# Redesigning a minibinder, substitution by substitution

Our target is a pyridoxamine 5'-phosphate oxidase N-terminal domain-containing protein from Betaproteobacteria.

Target sequence: MDATQNLTLRRLLRSRAVAALGTVEKGEPFVSMVPYILHGAGADFLIHVSGLSAHTRQMLAQPRVSIMVSAAEDAVGDDGAAIQAQALPRVTVQGNATRIDPASRAYAAGKAAYLERFPSAQQMFELPGFSLFAISPRSARFIAGFGKAHSLSQETWAQAVGPA

Starting minibinder: MSEEEEYYELMIDLFRGMFKIFERNGIIFKSRSEVLEFFDDYIVDYLLDYDDPDYDDRLKEMKEVLIEAWEEQKRIRRRRRRRRR

Predicted complex (target, then binder):
């Protein structure tokens, strides 16, 4: 991907607060919506989730997941025209979900970054039964527009999305 | 412990913590309906996944446990006031 396509991907990820999370339970797929941030050198997705939620139990039982971020359906192109649904900018990531140990430095750093983006979540971190998960990308498929598809490895994802 | 017992324990522990935090911040509920309305308006979206096909059954169970924890916290608060006098 060139610098313009990297910028488009970064803008997409910054413009959205929620992602679609795909998890699996006993061979059955499940899709749910989660708030997220991107964090660290690998540009992991961090999510803060309740132990009462289905996706939390599913990620603990089986860590292979997918996560998708898409532009709003009413997004417009640079010329102000409506974007066809198949051309909406979007990215799908295959990754591994790992619960972050609350005693770790990674947890403290992730919590600080999450609260910078979502300050209202402060009290949820005080509650028992919430967990911070990192979804570490293995691969991604980025659609920048009609006919503009890119496959990213873990390394190219980190270069495109991670800290400059 | 069965999966149902584990889920109950997660719920009751979470709500005990929640009501302690609310009381610490001066939020005191006067009725069951007030607790349920606040939960529906501000809390449930953080706890349950609307996309879960079991959502309605889990919500019903969760509201029962929520009220159980609230009643427990009321009893604890009343005992502390008596001890301070």
């Amino acid at each position: 991907m060139d610098a313009t396509q990297n910028l488009t991907l970064r803008r997409l990820l910054r413009s959205r607060a929620v992602a679609a999370l795909g998890t699996v339970e006993k061979g059955e797929p499940f899709v749910s919506m989660v708030p997220y941030i991107l964090h660290g050198a690998g540009a992991d997705f961090l999510i803060h989730v309740s132990g009462l939620s289905a996706h939390t139990r599913q990620m603990l039982a089986q860590p292979r997941v997918s996560i998708m971020v898409s532009a709003a359906e009413d997004a417009v192109g640079d010329d102000g025209a409506a974007i066809q649904a198949q051309a909406l900018p979007r990215v799908t990531v295959q990754g591994n979900a790992t619960r972050i140990d609350p005693a770790s430095r990674a947890y403290a750093a992730g919590k600080a970054a999450y609260l910078e983006r979502f300050p209202s979540a402060q009290q949820m971190f005080e509650l028992p039964g919430f967990s911070l998960f990192a979804i570490s990308p293995r691969s991604a498929r980025f659609i920048a527009g009609f006919g503009k598809a890119h496959s990213l490895s873990q390394e190219t994802w980190a270069q495109a999305v991670g800290p400059a | 412990m069965s999966e149902e017992e584990e889920y109950y324990e997660l719920m009751i522990d979470l709500f005990r913590g929640m009501f302690k935090i609310f009381e610490r911040n001066g939020i005191i509920f006067k009725s069951r309906s007030e607790v349920l309305e606040f939960f529906d308006d501000y809390i449930v979206d953080y706890l349950l996944d609307y996309d879960d096909p079991d959502y309605d059954d889990r919500l019903k169970e969760m509201k029962e446990v929520l009220i159980e924890a609230w009643e427990e916290q009321k009893r604890i608060r009343r005992r502390r006031r008596r001890r301070r006098r």

Every structure and outcome here is computed, and none rests on a binding measurement.

## 1. Tyr7Arg and Asp41Lys

We begin in the binder's first helix with Tyr7Arg, replacing a ring that rests on target Leu52 and hydrogen-bonds to its backbone. Asp41Lys changes a second-helix residue with no lasting target contact.

Predicted binding is essentially unchanged, so the starting design remains the parent. Arg7 gives up both interactions and sits near the like charge of target Arg57. The contacts don't explain why this is tolerated.

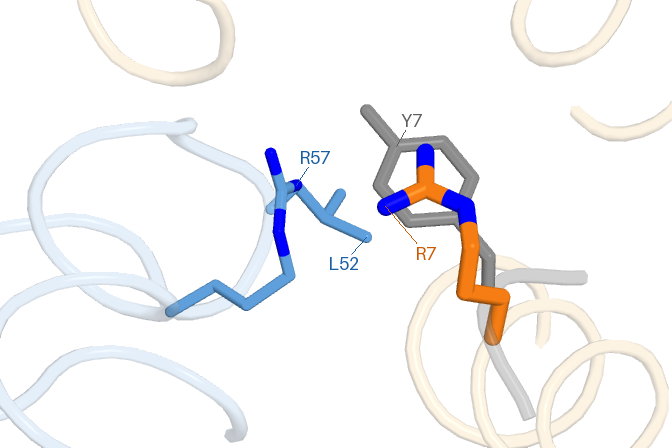
Tyr7Arg near target Leu52 and Arg57, with the old side chain gray, the new one orange and target residues blue. In every panel, a dashed line is a polar contact in that particular model; the text counts only contacts that most of the models share.

## 2. Asp13Pro and Arg58His

Asp13Pro alters a first-helix residue that grazes target Pro128. In the third helix, Arg58His replaces a positive charge close to target Arg57.

The variant is a poorer predicted binder, and we keep the parent. No reliable binding pose emerges. Proline lacks the backbone NH that a helix needs, which may outweigh any relief of charge repulsion.

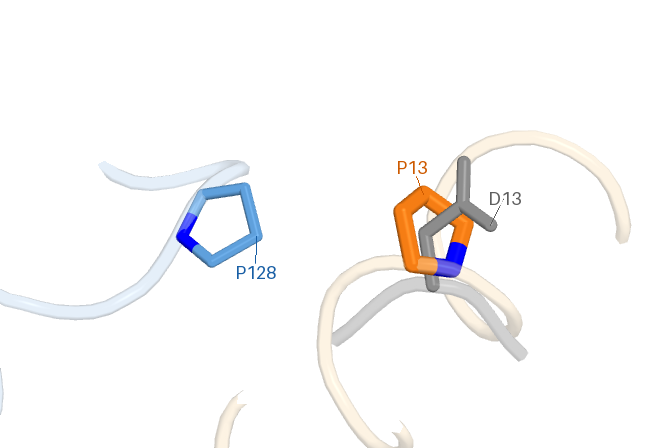
Asp13Pro beside target Pro128.

## 3. Tyr50Lys and Asp51Glu

Now consider Tyr50Lys and Asp51Glu, in the loop after the binder's second helix. Tyr50 has no steady partner, while Asp51 lies against target Phe30 and Ser32 and hydrogen-bonds to the Met33 backbone.

We get a large predicted gain and a new parent. Lys50 makes no lasting contact, and Glu51 keeps the packing, though without the hydrogen bond in this model. Glutamate's longer reach may suit this strand surface, but the contacts offer no clear explanation, and either substitution could be responsible.

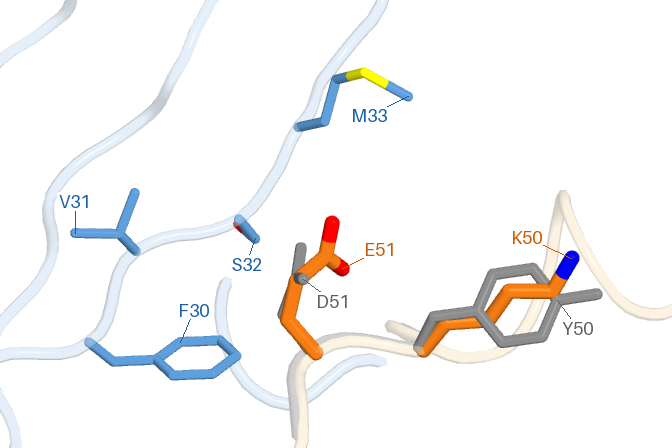
Asp51Glu and Tyr50Lys with target Phe30, Val31, Ser32 and Met33.

## 4. Leu47Pro and Leu48Asn

Leu47Pro comes at the end of the second helix, where leucine touches target Phe130 and its backbone hydrogen-bonds to Ser50 and Ser53. Leu48Asn changes its neighbor, which brushes target Leu52 and Ser53.

The predicted loss is large, and the parent stays. The variant cannot be placed with confidence, plausibly because proline distorts a stretch of backbone that the target grips directly.

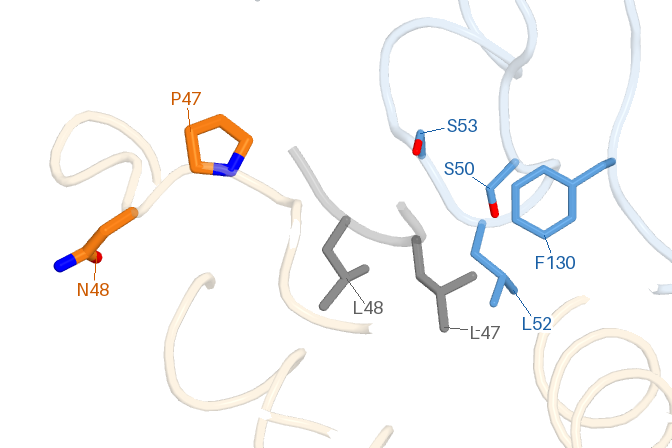
Leu47Pro and Leu48Asn laid onto the parent's pose, with target Ser50, Leu52, Ser53 and Phe130.

## 5. Met11Gln and Glu51Phe

Met11Gln replaces a first-helix side chain lying on target Leu52. Glu51Phe puts a ring where glutamate meets target Phe30 and Ser32.

This is a far poorer predicted binder, so we set it aside. Its position on the target is uncertain. Both substitutions may be mismatched: a polar amide faces a leucine, and a bulky hydrocarbon replaces a carboxylate.

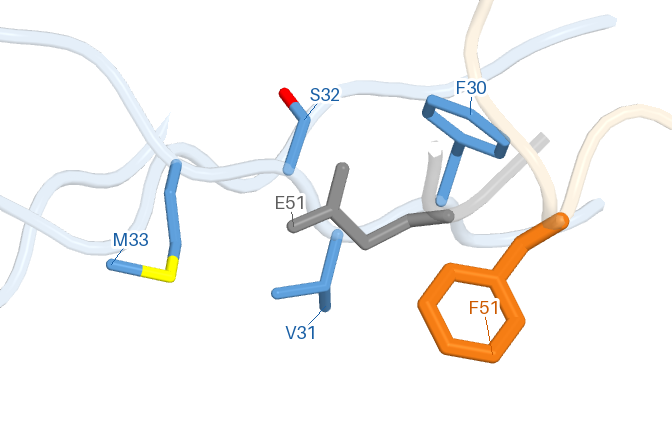
Glu51Phe with target Phe30, Val31, Ser32 and Met33.

## 6. Leu47Trp and Asp49Thr

Leu47Trp enlarges the side chain on target Phe130. Asp49Thr changes a loop residue that nestles against target Phe30, Ser53 and His55, hydrogen-bonding to the His55 side chain and the backbones of Ala54 and His55.

A large predicted loss leaves the parent in place. There is no dependable pose to inspect, but tryptophan may be too bulky, and threonine probably cannot reproduce aspartate's hydrogen bonds.

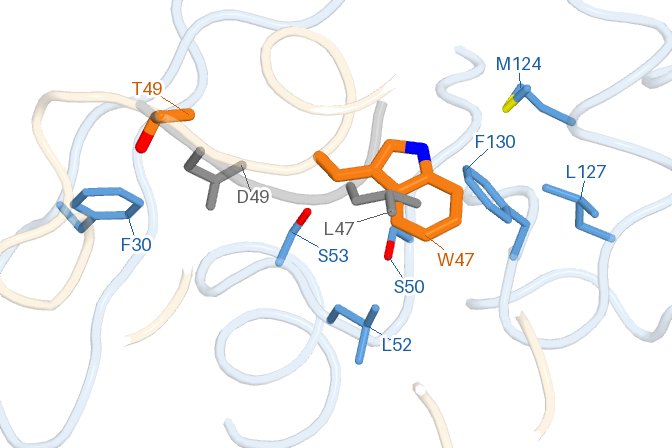
Leu47Trp and Asp49Thr overlaid on the parent's pose, near target Phe30, Ser53 and Phe130.

## 7. Leu14Pro and Asp52Leu

Leu14Pro changes the first helix's contact with target Phe130. In the loop, Asp52Leu replaces a residue that skims target Phe30 and Ala54.

The pair gives a far poorer predicted binder and is dropped. With no trustworthy pose, we can only infer that a mid-helix proline disrupts the binding face.

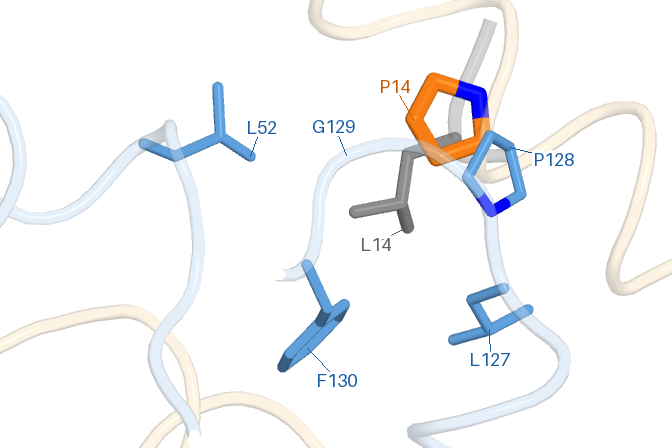
Leu14Pro on the parent's pose, with target Leu52, Leu127 and Phe130.

## 8. Tyr7Phe and Tyr46Gln

Tyr7Phe removes the hydroxyl from the ring on target Leu52. Tyr46Gln replaces a second-helix ring that touches target Met124 and Phe130.

Here we see a predicted loss, and the parent stands. Phe7 keeps its packing but loses the hydrogen bond, and Gln46 reaches only Met124. Binder Leu48 gains target Leu52, while binder Glu51 leaves target Ser32. Since position 7 tolerated arginine, the missing ring at 46 is the likelier cause.

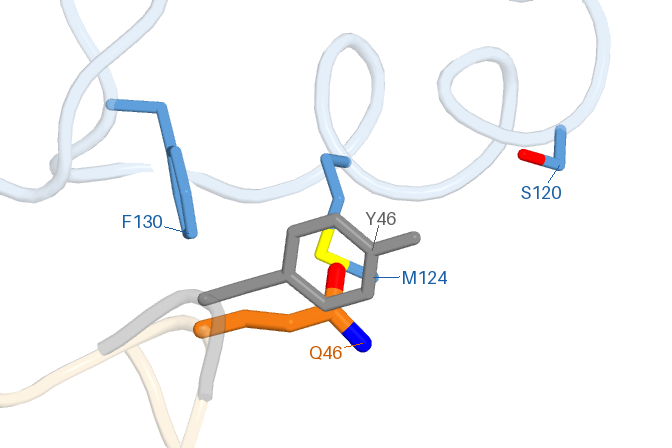
Tyr46Gln with target Ser120, Met124 and Phe130.

## 9. Ile43Phe and Glu51Gln

Ile43Phe enlarges a second-helix residue that just reaches target Met124. Glu51Gln neutralizes the side chain on target Phe30 and Ser32.

We discard this variant after a large predicted loss. Phe43 gains packing against target Met124 and Leu127, but Gln51 hardly touches the strand, and binder Asp49 loses its packing on target Phe30 and Ser53 and its bond to Ala54. New hydrophobic contact apparently cannot pay for a loosened loop.

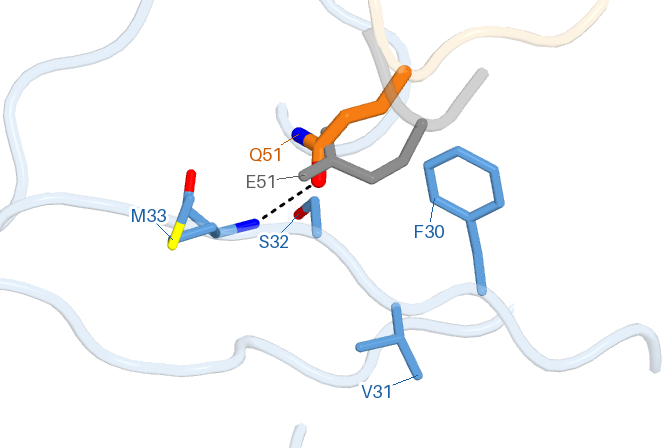
Glu51Gln beside target Phe30, Val31, Ser32 and Met33.

## 10. Asp13Glu, Met18Leu and Tyr42Asn

Asp13Glu lengthens the residue grazing target Pro128, and Met18Leu changes the one resting on target Leu127. Tyr42Asn alters a second-helix position without a steady partner.

Together they bring a predicted gain, and all are carried forward. Glu13 now lies against Pro128, and Leu18 keeps Leu127. Target Glu126 trades contact with binder Ile21 for a salt bridge with binder Arg24, while binder Leu10 and Leu48 pick up target Gly51 and Leu52, respectively. The first helix seems better seated, though we cannot credit any single substitution.

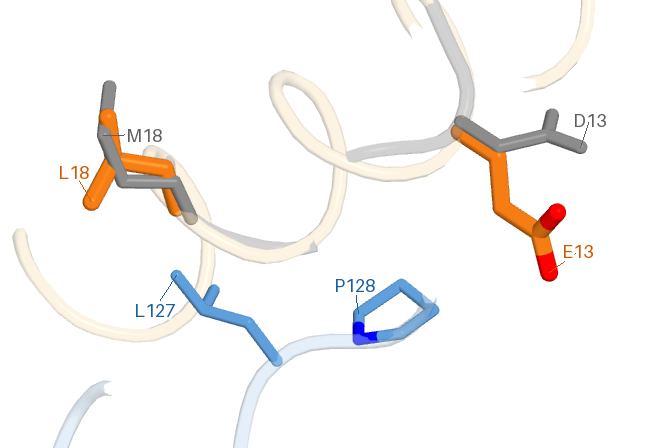
Met18Leu and Asp13Glu with target Leu127 and Pro128.

## 11. Leu10Trp, Glu13Gln and Leu48Ile

Leu10Trp replaces the leucine on target Gly51 and Leu52. Glu13Gln removes the charge beside target Pro128, and Leu48Ile reshapes another contact with target Leu52.

The result is a far poorer predicted binder, which we leave behind. Trp10 touches target Gly51 and Gly129 but loses Leu52, Gln13 slips back from Pro128, and Ile48 holds its contact. Binder Glu51 also loses a bond to the target Met33 backbone, present in this parent. Perhaps the large indole shifts the whole binder.

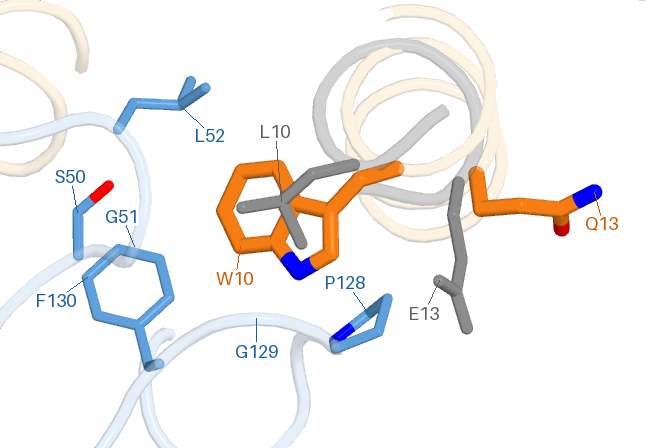
Leu10Trp and Glu13Gln near target Gly51, Leu52, Pro128 and Gly129.

## 12. Leu47Trp and Glu51Arg

Leu47Trp returns, this time with Glu51Arg. In this parent, Leu47 contacts target Leu52 and Phe130, while Glu51 meets target Phe30, Ser32 and the Met33 backbone.

The predicted loss is large, so neither is kept. No convincing pose forms. Crowding at 47 would fit both tryptophan variants, although neither isolates it, and arginine cannot accept a hydrogen bond as glutamate does.

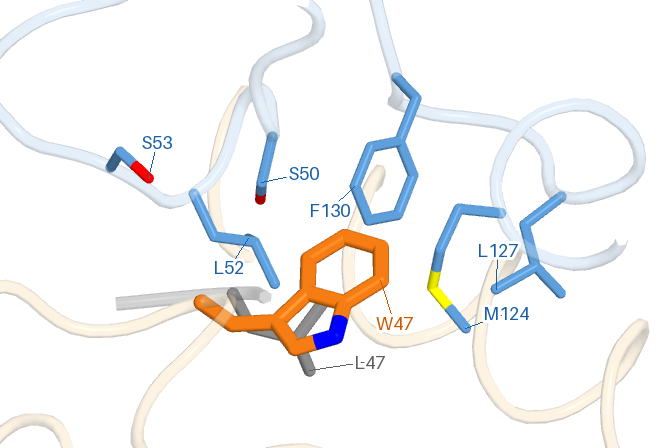
Leu47Trp superimposed on the parent's pose, among target Ser50, Leu52, Ser53 and Phe130.

## 13. Tyr7Glu and Tyr46Glu

Tyr7Glu and Tyr46Glu turn two rings into acids. The first rests on target Leu52, the second on target Met124 and Phe130.

This variant is a far poorer predicted binder, and the parent remains. Its placement is unreliable, probably because burying carboxylates against hydrophobic side chains is costly.

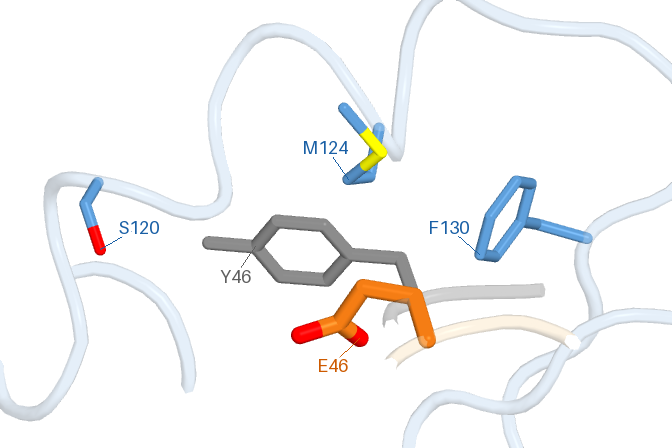
Tyr46Glu laid onto the parent's pose, with target Ser120, Met124 and Phe130.

## 14. Gly17Ala and Phe38Tyr

Gly17Ala adds a methyl group where the first helix only brushes target Leu127. Phe38Tyr adds a hydroxyl to a second-helix residue with no lasting target contact.

We have a better predicted binder, and it becomes the parent. Ala17 settles against target Pro128, while Tyr38 still lacks a steady partner. Alanine may fill a small gap and stabilize the helix, though Tyr38 could contribute indirectly.

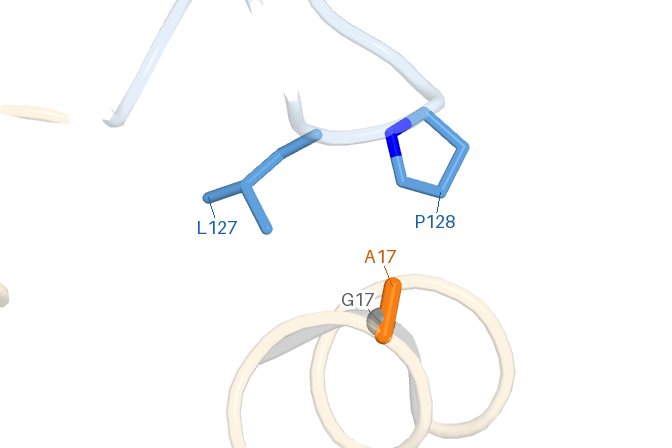
Gly17Ala beside target Leu127 and Pro128.

## 15. Leu14Asn and Leu48Asn

Leu14Asn and Leu48Asn make two leucines polar. Leu14 now rests on target Leu127 and Phe130, whereas Leu48 only skims target Leu52 and Ser53.

A large predicted loss follows, and we stay with the parent. Asn14 hydrogen-bonds to the target Gly129 backbone, and the binder's loop region adds contacts with target Ser53 and Ala54, but binder Glu13 leaves target Pro128. The additions seem not to compensate for lost hydrophobic packing at 14.

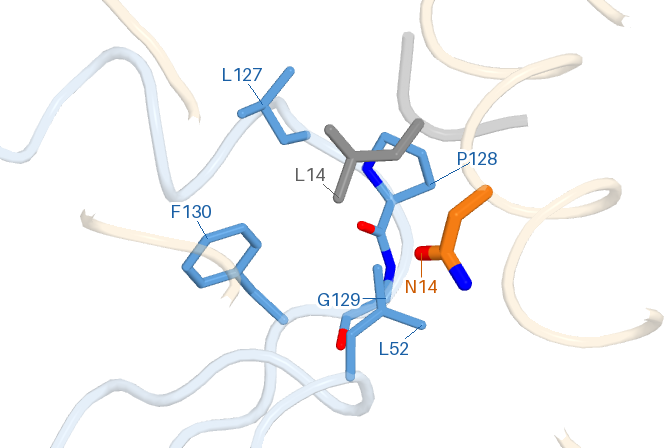
Leu14Asn with target Leu127, Pro128, Gly129 and Phe130.

## 16. Leu14Ile and Met62Leu

Leu14Ile moves the branch point of the side chain on target Leu127 and Phe130. Met62Leu shortens a third-helix residue touching target Leu52.

This is a predicted gain, and we keep both. Ile14 now meets target Leu52 and Pro128, while Leu62 scarcely reaches Leu52. Binder Leu47 bonds to target Ser53, and binder Asp49 and Asp52 touch target Ala54. Those additions also appeared with Asn14, so hydrophobic fit at 14 is a likelier explanation, though Leu62 may help.

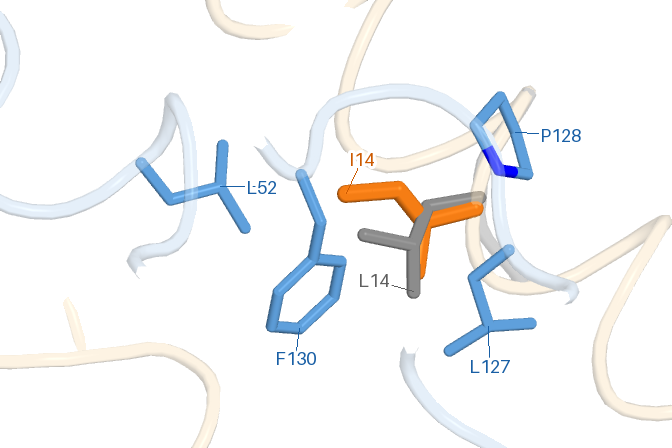
Leu14Ile among target Leu52, Leu127, Pro128 and Phe130.

## What this target wants

Variant 16 is our best design, a far better predicted binder than the start, with a confidently modelled interface. It carries Asp13Glu, Leu14Ile, Gly17Ala, Met18Leu, Phe38Tyr, Tyr42Asn, Tyr50Lys, Asp51Glu and Met62Leu.

Final sequence: MSEEEEYYELMIEIFRALFKIFERNGIIFKSRSEVLEYFDDNIVDYLLDKEDPDYDDRLKELKEVLIEAWEEQKRIRRRRRRRRR

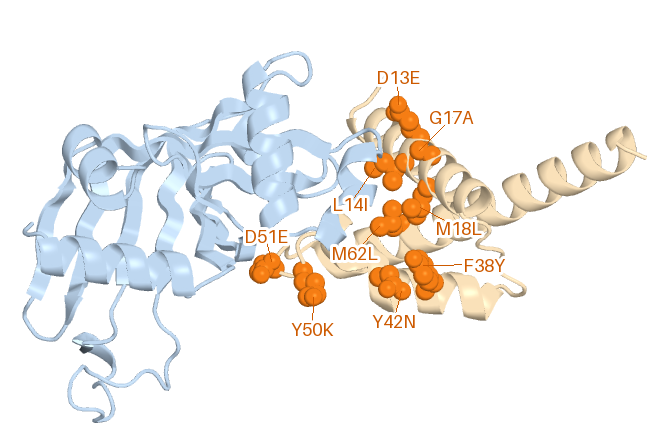
The final complex, with the target pale blue, the binder pale orange and side chains that differ from the start as orange spheres.

The predictions favor a first helix with modestly sized hydrophobic residues, Leu10, Met11, Ile14, Ala17 and Leu18, covering target Leu52, Leu127 and Pro128. Alongside them, binder Glu13 reaches target Pro128 and binder Arg24 pairs with target Glu126.

They also favor an aromatic ring at binder position 46, against target Met124 and Phe130, and leucine at 47, with its backbone bonded to target Ser50 and Ser53. The loop does best with acids: Asp49 for target Ala54 and His55, and Glu51 for the target strand from Phe30 to Met33.

Because the substitutions came in groups, our cautions are inferences. The predictions argue against proline in the contacting helices, tryptophan at 10 or 47, polar replacements at 11, 14 or 46, and giving up the carboxylate at 49 or 51.